# Reading an antibody interface on D-alanine–poly(phosphoribitol) ligase subunit 2

The target is D-alanine–poly(phosphoribitol) ligase subunit 2 from Acidobacteriota, or possibly one domain of it.

Target sequence: MDKRAKITEIIERVSRKKAPGSDESLFDSGLLDSFALPDMVSELEAAFGVKIPDSDLNPRKFDTIERIETYLESLQ

The binder is an antibody Fv, starting from: VH: QVQLVQSGAEVKKPGASVKVSCKAFGYTSTRGLMHWVRQAPGQGLEWVGWIYLGKGITKYAQKFQGRVTMTRDTSISTAYMELSRLRSDDTAVYYCARVNTPRIDAMDSWGQGTMVTVSS VL: DIQMTQSPSSVSASVGDRVTIACQASQYVHDYLNWYQQRPGKAPQLLIYKASNLYSGVPSRFSGSGSGTDFTLTINSLQPEDFATYYCQQSFQLPRTFGGGTKLEIK

Predicted complex (target, then binder):
Amino acid sequence: MDKRAKITEIIERVSRKKAPGSDESLFDSGLLDSFALPDMVSELEAAFGVKIPDSDLNPRKFDTIERIETYLESLQ
Amino acid sequence: QVQLVQSGAEVKKPGASVKVSCKAFGYTSTRGLMHWVRQAPGQGLEWVGWIYLGKGITKYAQKFQGRVTMTRDTSISTAYMELSRLRSDDTAVYYCARVNTPRIDAMDSWGQGTMVTVSS
Amino acid sequence: DIQMTQSPSSVSASVGDRVTIACQASQYVHDYLNWYQQRPGKAPQLLIYKASNLYSGVPSRFSGSGSGTDFTLTINSLQPEDFATYYCQQSFQLPRTFGGGTKLEIK
Repeated sequence: MDKRAKITEIIERVSRKKAPGSDESLFDSGLLDSFALPDMVSELEAAFGVKIPDSDLNPRKFDTIERIETYLESLQ
Repeated sequence: QVQLVQSGAEVKKPGASVKVSCKAFGYTSTRGLMHWVRQAPGQGLEWVGWIYLGKGITKYAQKFQGRVTMTRDTSISTAYMELSRLRSDDTAVYYCARVNTPRIDAMDSWGQGTMVTVSS
Repeated sequence: DIQMTQSPSSVSASVGDRVTIACQASQYVHDYLNWYQQRPGKAPQLLIYKASNLYSGVPSRFSGSGSGTDFTLTINSLQPEDFATYYCQQSFQLPRTFGGGTKLEIK
């Protein structure tokens, strides 16, 4: 499963909603909020074998599927 | 309408540990973010960390990493903060503060505070 | 870490005055900025969330504005119960950080 597909699956599981387009805002759409973000981060760390620094837990890095993918690539 | 009630004041010696409790009343949700914020006498507010009450996921400010543990017992609606290897500059009022509404993402319920005094 | 700088550190004003408190973030925080009021001897209380949204039960004389790095809390027609210290706080990233506070004294 490619990175984008994994990210999409995690978002749909955490939000219990269909993921939007890869460039659509997850926060403005309401798929992610302050309660969903900790769950998503935990699942991303497990799925990709990474540690996400606390300073990176911000909407700029996590607001779209594309941004999340780009961010995870920067950690590898 | 969520009310947070904290355990009473503590006096500790350097090197000891303290565990502060924070019990929530008047809510039905088992989800939320419980923050811990401290305030030294005459000083401003300092974030210690948070616990996501749903899954127990925690994040701590770097200066407390390795000395603080945050836990919760959802069956009694209670969160805990334990700070070990206390030193005199840990003297402060420790507040629990809950984010009740995810879209607000602000501490909209605060406990009354717990004074922890560390003196030799 | 994002440093939050408040100004002024203290202000004296009369009942009925308009008071403005500034908060500047060292980095971009969009509108993820909250304001709290702390009366002497009490826990903080939420006033404003996401820069400009008035929290439920807070008097309409309070308002917030700004985005990015520069934010303002305004109190119109100051009342005696507004004697308190005011803190801004960013919720954009971890760790959460607060401004140093602004103490408002009523003449």

The site on the target spans helices and adjoining loops. One stretch includes Asp33, Ser34, Phe35, Pro38, Asp39 and Glu43, and another runs from Asp54 to Arg60. Numbering is sequential along each chain and follows no antibody scheme. Residues marked heavy or light belong to the binder, and all others to the target.

Every structure and effect described here is computed, and none is measured. Each candidate is made from, and compared with, the best design so far, called the incumbent.

## The heavy loops and the light-chain rim

Heavy Ser29, in CDR-H1, has no steady contact with the target. What does heavy S29F do to the strength of the complex?

It is predicted to weaken it greatly, and the antibody can no longer be placed reliably. The contacts do not explain this, though a bulky ring might distort the loop.

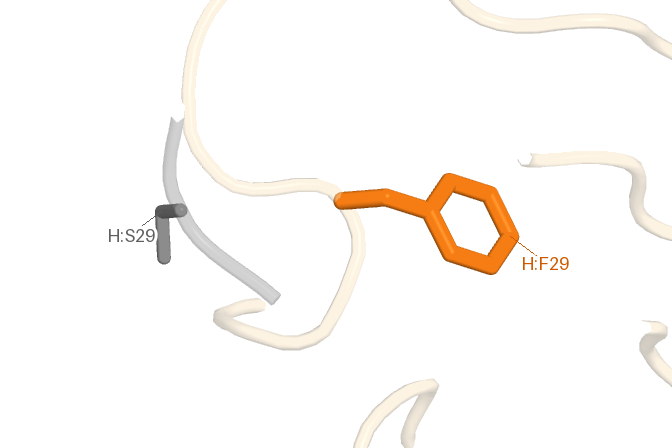
Heavy S29F is laid onto the incumbent's pose, with the old side chain gray and the new one orange; target residues, blue in close-ups, are too distant to appear. Dashes in these pictures mark polar contacts in a single prediction; only those that persist from model to model count as bonds in the text.

Heavy Lys55, in CDR-H2, lies against Asp39 and forms a salt bridge with it. Is heavy K55T predicted to improve on the incumbent?

No, it is a large step backward, with no dependable binding geometry. Threonine is short and neutral, so the likely cause is the loss of a positive charge that reaches the acid.

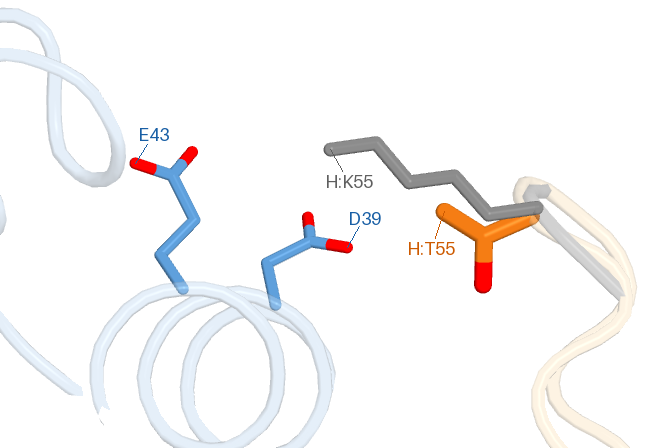
Heavy K55T is overlaid on the incumbent's pose beside target Asp39 and Glu43.

Heavy Asp105, in CDR-H3, rests against Ser34. How does heavy D105R alter the way the binder recognises the target?

Predicted recognition worsens sharply, and no convincing complex emerges. A long, positive side chain probably fits poorly where a short acid sat.

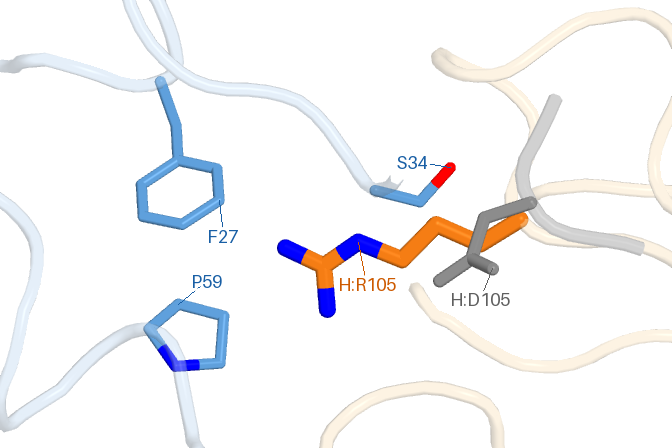
Heavy D105R is laid onto the incumbent's pose with target Phe27, Ser34 and Pro59.

Heavy Leu33 touches Ser34 and Phe35, while light Gln93 touches Ser55. Does heavy L33Q/light Q93M cost us anything in binding?

Yes, much of the predicted binding is lost, and the antibody's placement becomes uncertain. A polar amide may suit the Phe35 ring less well than leucine does, but the two mutations cannot be judged separately.

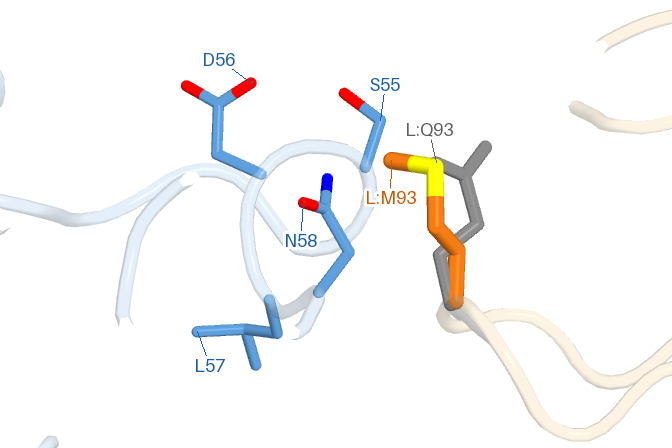
Light Q93M is overlaid on the incumbent's pose near target Ser55, Asp56, Leu57 and Asn58.

Light His30, in CDR-L1, makes no lasting target contact. What does light H30E do to the strength of the complex?

It strengthens the modelled complex, and this candidate becomes the incumbent. Light Glu30 forms a salt bridge with Arg60, and heavy Lys55 gains one with Glu43. Placing an acid opposite the target's arginine plausibly puts an idle position to work.

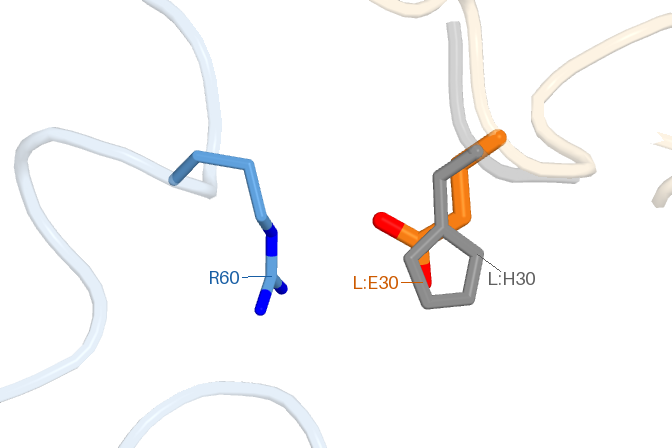
Light H30E is shown with target Arg60.

## Around target Ser34, Phe35 and Asp39

Heavy Tyr52, in CDR-H2, lies against Phe35 and Pro38. Is heavy Y52R predicted to be an improvement?

No, it is roughly equal, so the incumbent stays. Heavy Arg52 touches Phe35, hydrogen-bonds to its backbone and pairs with Asp39. However, the salt bridges from heavy Lys55 to Asp39 and from light Glu30 to Arg60 disappear, so gains and losses may cancel.

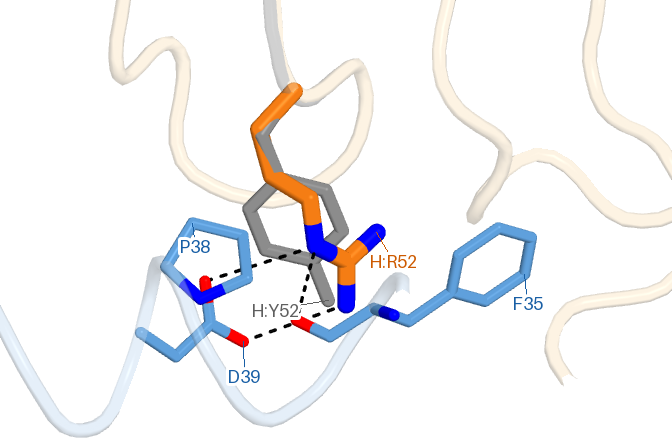
Heavy Y52R is shown with target Phe35, Pro38 and Asp39.

Heavy Asp105 still sits against Ser34. How does heavy D105S alter recognition of the target?

Recognition is predicted to worsen. The serine only grazes Ser34, heavy Pro102 loses its backbone hydrogen bond to that residue, heavy Leu33 leaves Phe35, and light Glu30 loses its salt bridge. New links from heavy Tyr52 to the Phe35 backbone and from light Lys50 to Asp28 apparently fail to compensate. With both a larger and a smaller replacement faring worse, aspartate seems to help seat the loop.

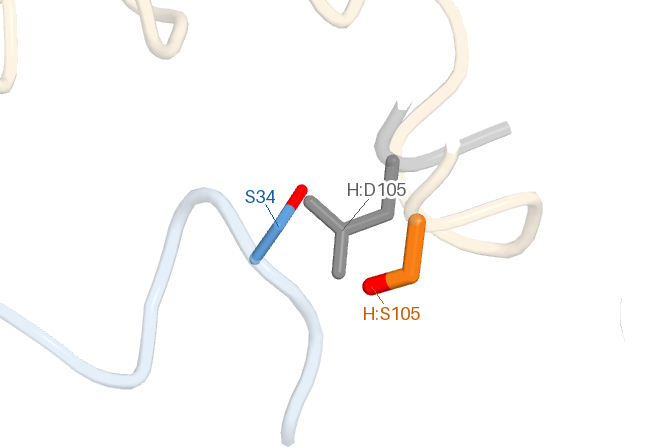
Heavy D105S appears beside target Ser34.

Heavy Arg31, in CDR-H1, leans on Phe35. Does heavy R31K cost any binding?

Yes, predicted binding falls. The lysine holds no steady target contact, although light Tyr28 settles against Arg60. Charge alone seems insufficient here, and arginine's reach and flat guanidinium group may better suit an aromatic ring.

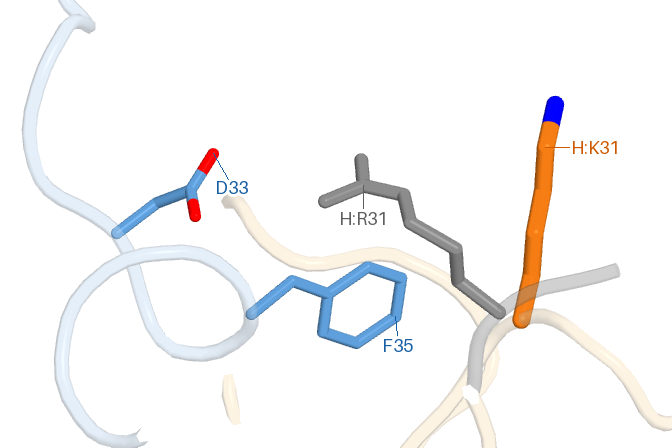
Heavy R31K appears with target Asp33 and Phe35.

Heavy Gly32 only brushes Phe35. What does heavy G32W do to the strength of the complex?

It is expected to weaken it. Despite its size, the tryptophan finds no consistent contact with the target. The contacts offer little explanation, but the loop may need glycine's compactness or flexibility.

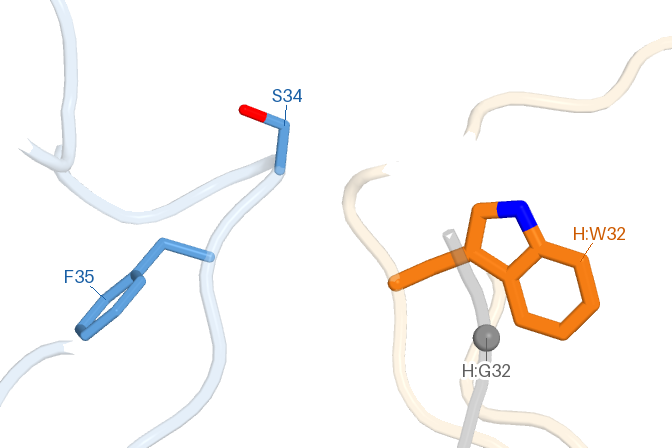
Heavy G32W is shown with target Ser34 and Phe35.

Heavy Tyr52 touches Phe35 and Pro38, and heavy Lys55 pairs with Asp39 and Glu43. Is heavy Y52R/K55R predicted to improve on the incumbent?

Yes, it is an improvement, and both mutations are carried forward. Heavy Arg52 again touches Phe35, bonds to its backbone and pairs with Asp39, while heavy Arg55 keeps both salt bridges. At Arg60, light Tyr28 gains contact and light Glu30 loses its bridge. Since heavy Y52R alone makes little difference, heavy K55R appears to matter, by itself or through the pairing. Its broad charged group may let both residues share Asp39.

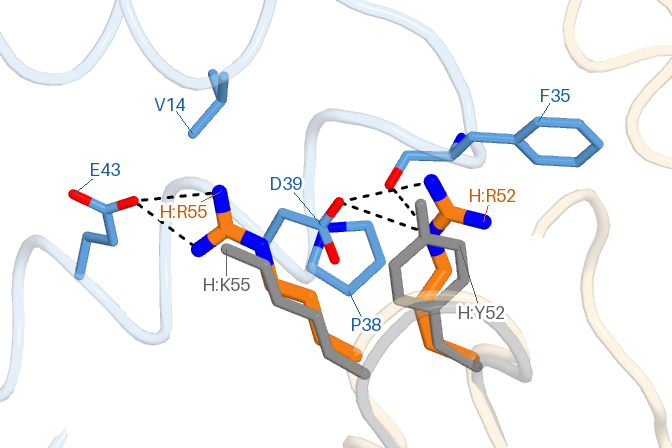
Heavy Y52R/K55R is shown among target Val14, Phe35, Pro38, Asp39 and Glu43.

## CDR-L3 and the target's Asn58 loop

Light Gln93 rests against Ser55. How does light Q93F alter the way the binder recognises the target?

Modelled recognition improves, making this candidate the incumbent. Light Phe93 lies against Asn58, light Leu94 reaches Leu57, heavy Ile57 meets Pro38, and heavy Asp105 hydrogen-bonds to Ser34. The backbone bond from heavy Pro102 to Ser34 is lost, and light Tyr28 eases away from Arg60. The ring probably offers the target loop a broader surface and adjusts how the whole Fv sits.

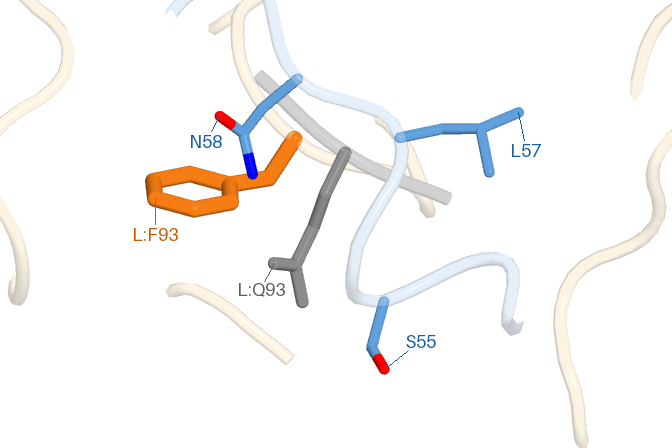
Light Q93F appears with target Ser55, Leu57 and Asn58.

## CDR-H1 and CDR-H3 beside target Phe35

Heavy Val99, in CDR-H3, presses against Phe35. Does heavy V99K cost us anything in binding?

Yes, the predicted loss is large, and no trustworthy arrangement of the complex results. Burying a long, charged side chain against a hydrophobic ring is the likely penalty.

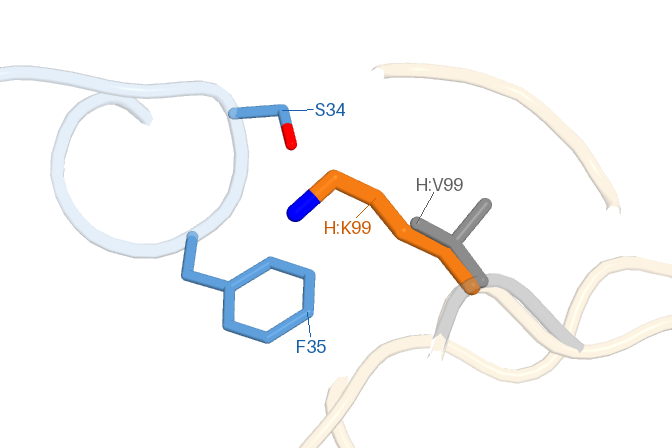
Heavy V99K is laid onto the incumbent's pose beside target Ser34 and Phe35.

Heavy Arg31 still lies against Phe35. What does heavy R31L do to the strength of the complex?

It weakens the predicted complex. Leucine scarcely reaches the ring. Neither lysine's charge nor leucine's hydrophobicity replaces arginine, which suggests that its length and shape matter.

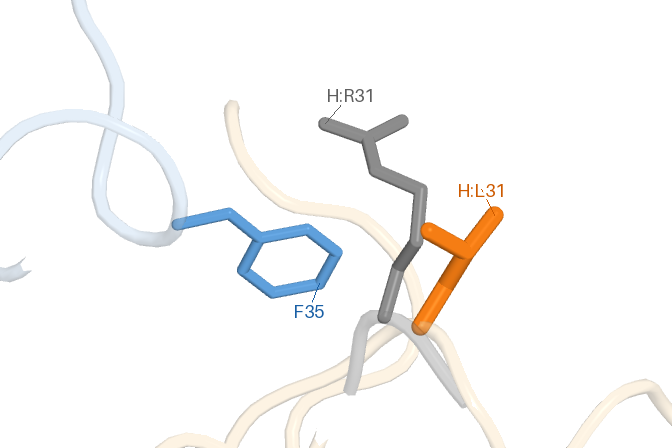
Heavy R31L appears beside target Phe35.

Heavy Arg31 contacts Phe35, and heavy Pro102 contacts both Asp33 and Phe35. Is heavy R31I/P102Q predicted to be an improvement?

No, it is a long step backward, leaving the binding mode unresolved. Two neighbours of Phe35 change together, and losing proline may also loosen CDR-H3. Neither mutation can be assigned the blame alone.

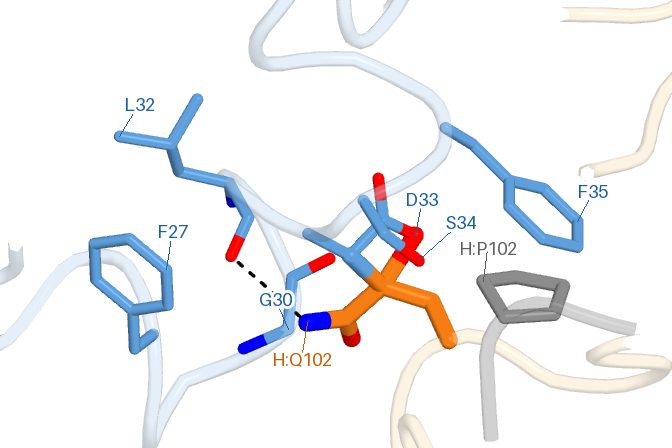
Heavy P102Q is shown with target Phe27, Gly30, Leu32, Asp33, Ser34 and Phe35.

Heavy Asp105 now touches and hydrogen-bonds to Ser34, while light Tyr28 just skims Arg60. How does heavy D105G/light Y28A alter recognition?

Predicted recognition worsens greatly, with no reliable placement on the target. Losing the aspartate's hold on Ser34 would fit the other results at that position, but removing the tyrosine may contribute.

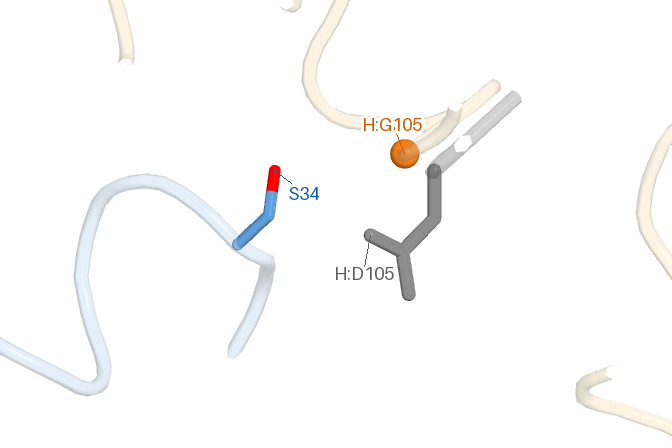
Heavy D105G appears beside target Ser34.

Heavy Thr101 makes only glancing contact with Phe35, and heavy Asp105 bonds to Ser34. Does heavy T101D/D105V cost any binding?

Yes, computed binding drops, and the incumbent stays. Heavy Asp101 still only grazes Phe35. Heavy Val105 touches Ser34 without a hydrogen bond, though heavy Pro102 regains its backbone bond there. The missing polar side chain, the new charge near the ring, or both could be responsible.

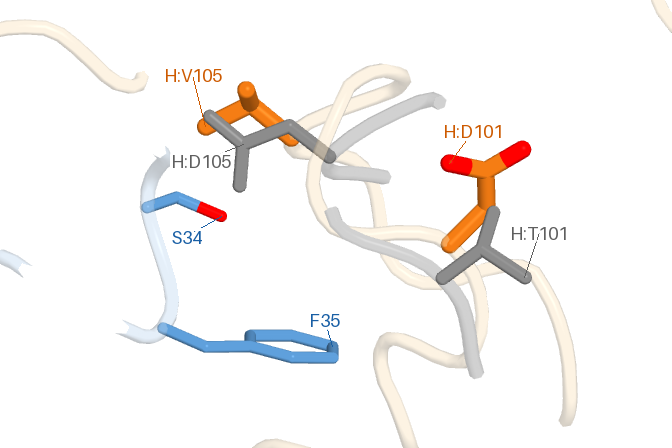
Heavy T101D/D105V is shown with target Ser34 and Phe35.

## The whole interface

The best design carries heavy Y52R/K55R and light H30E/Q93F. It is predicted to be far better than the start, and its interface is modelled with confidence. The salt bridge from light Glu30 to Arg60, which comes and goes among candidates, is present in this model.

Final sequence: VH: QVQLVQSGAEVKKPGASVKVSCKAFGYTSTRGLMHWVRQAPGQGLEWVGWIRLGRGITKYAQKFQGRVTMTRDTSISTAYMELSRLRSDDTAVYYCARVNTPRIDAMDSWGQGTMVTVSS VL: DIQMTQSPSSVSASVGDRVTIACQASQYVEDYLNWYQQRPGKAPQLLIYKASNLYSGVPSRFSGSGSGTDFTLTINSLQPEDFATYYCQQSFFLPRTFGGGTKLEIK

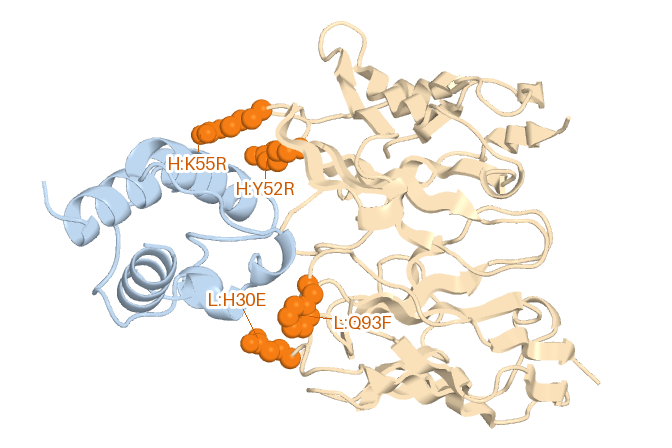
The whole final complex shows the target in pale blue, the binder in pale orange and the side chains that differ from the start as orange spheres.

## What this target wants from a binder

The predictions favor a close-fitting collar around target Phe35, made of hydrophobic heavy Leu33, Val99 and Pro102 and the long, flat-tipped heavy Arg31. Beside it, heavy Trp50 and Ile57 cover Pro38, and the short, hydrogen-bonding heavy Asp105 suits Ser34.

They also favor complementary charges. Arginines at heavy 52 and 55 together serve the acidic patch of Asp39 and Glu43, heavy Lys59 meets Asp54, and light Glu30 faces Arg60. Along the stretch from Leu57 to Arg60, the preferred surface is aromatic or hydrophobic, supplied by light Tyr32, Phe92, Phe93 and Leu94.

The predictions argue against bulky rings at heavy 29 and 32, a short neutral residue at heavy 55, lysine at heavy 99, and every tested replacement of heavy Arg31 or Asp105.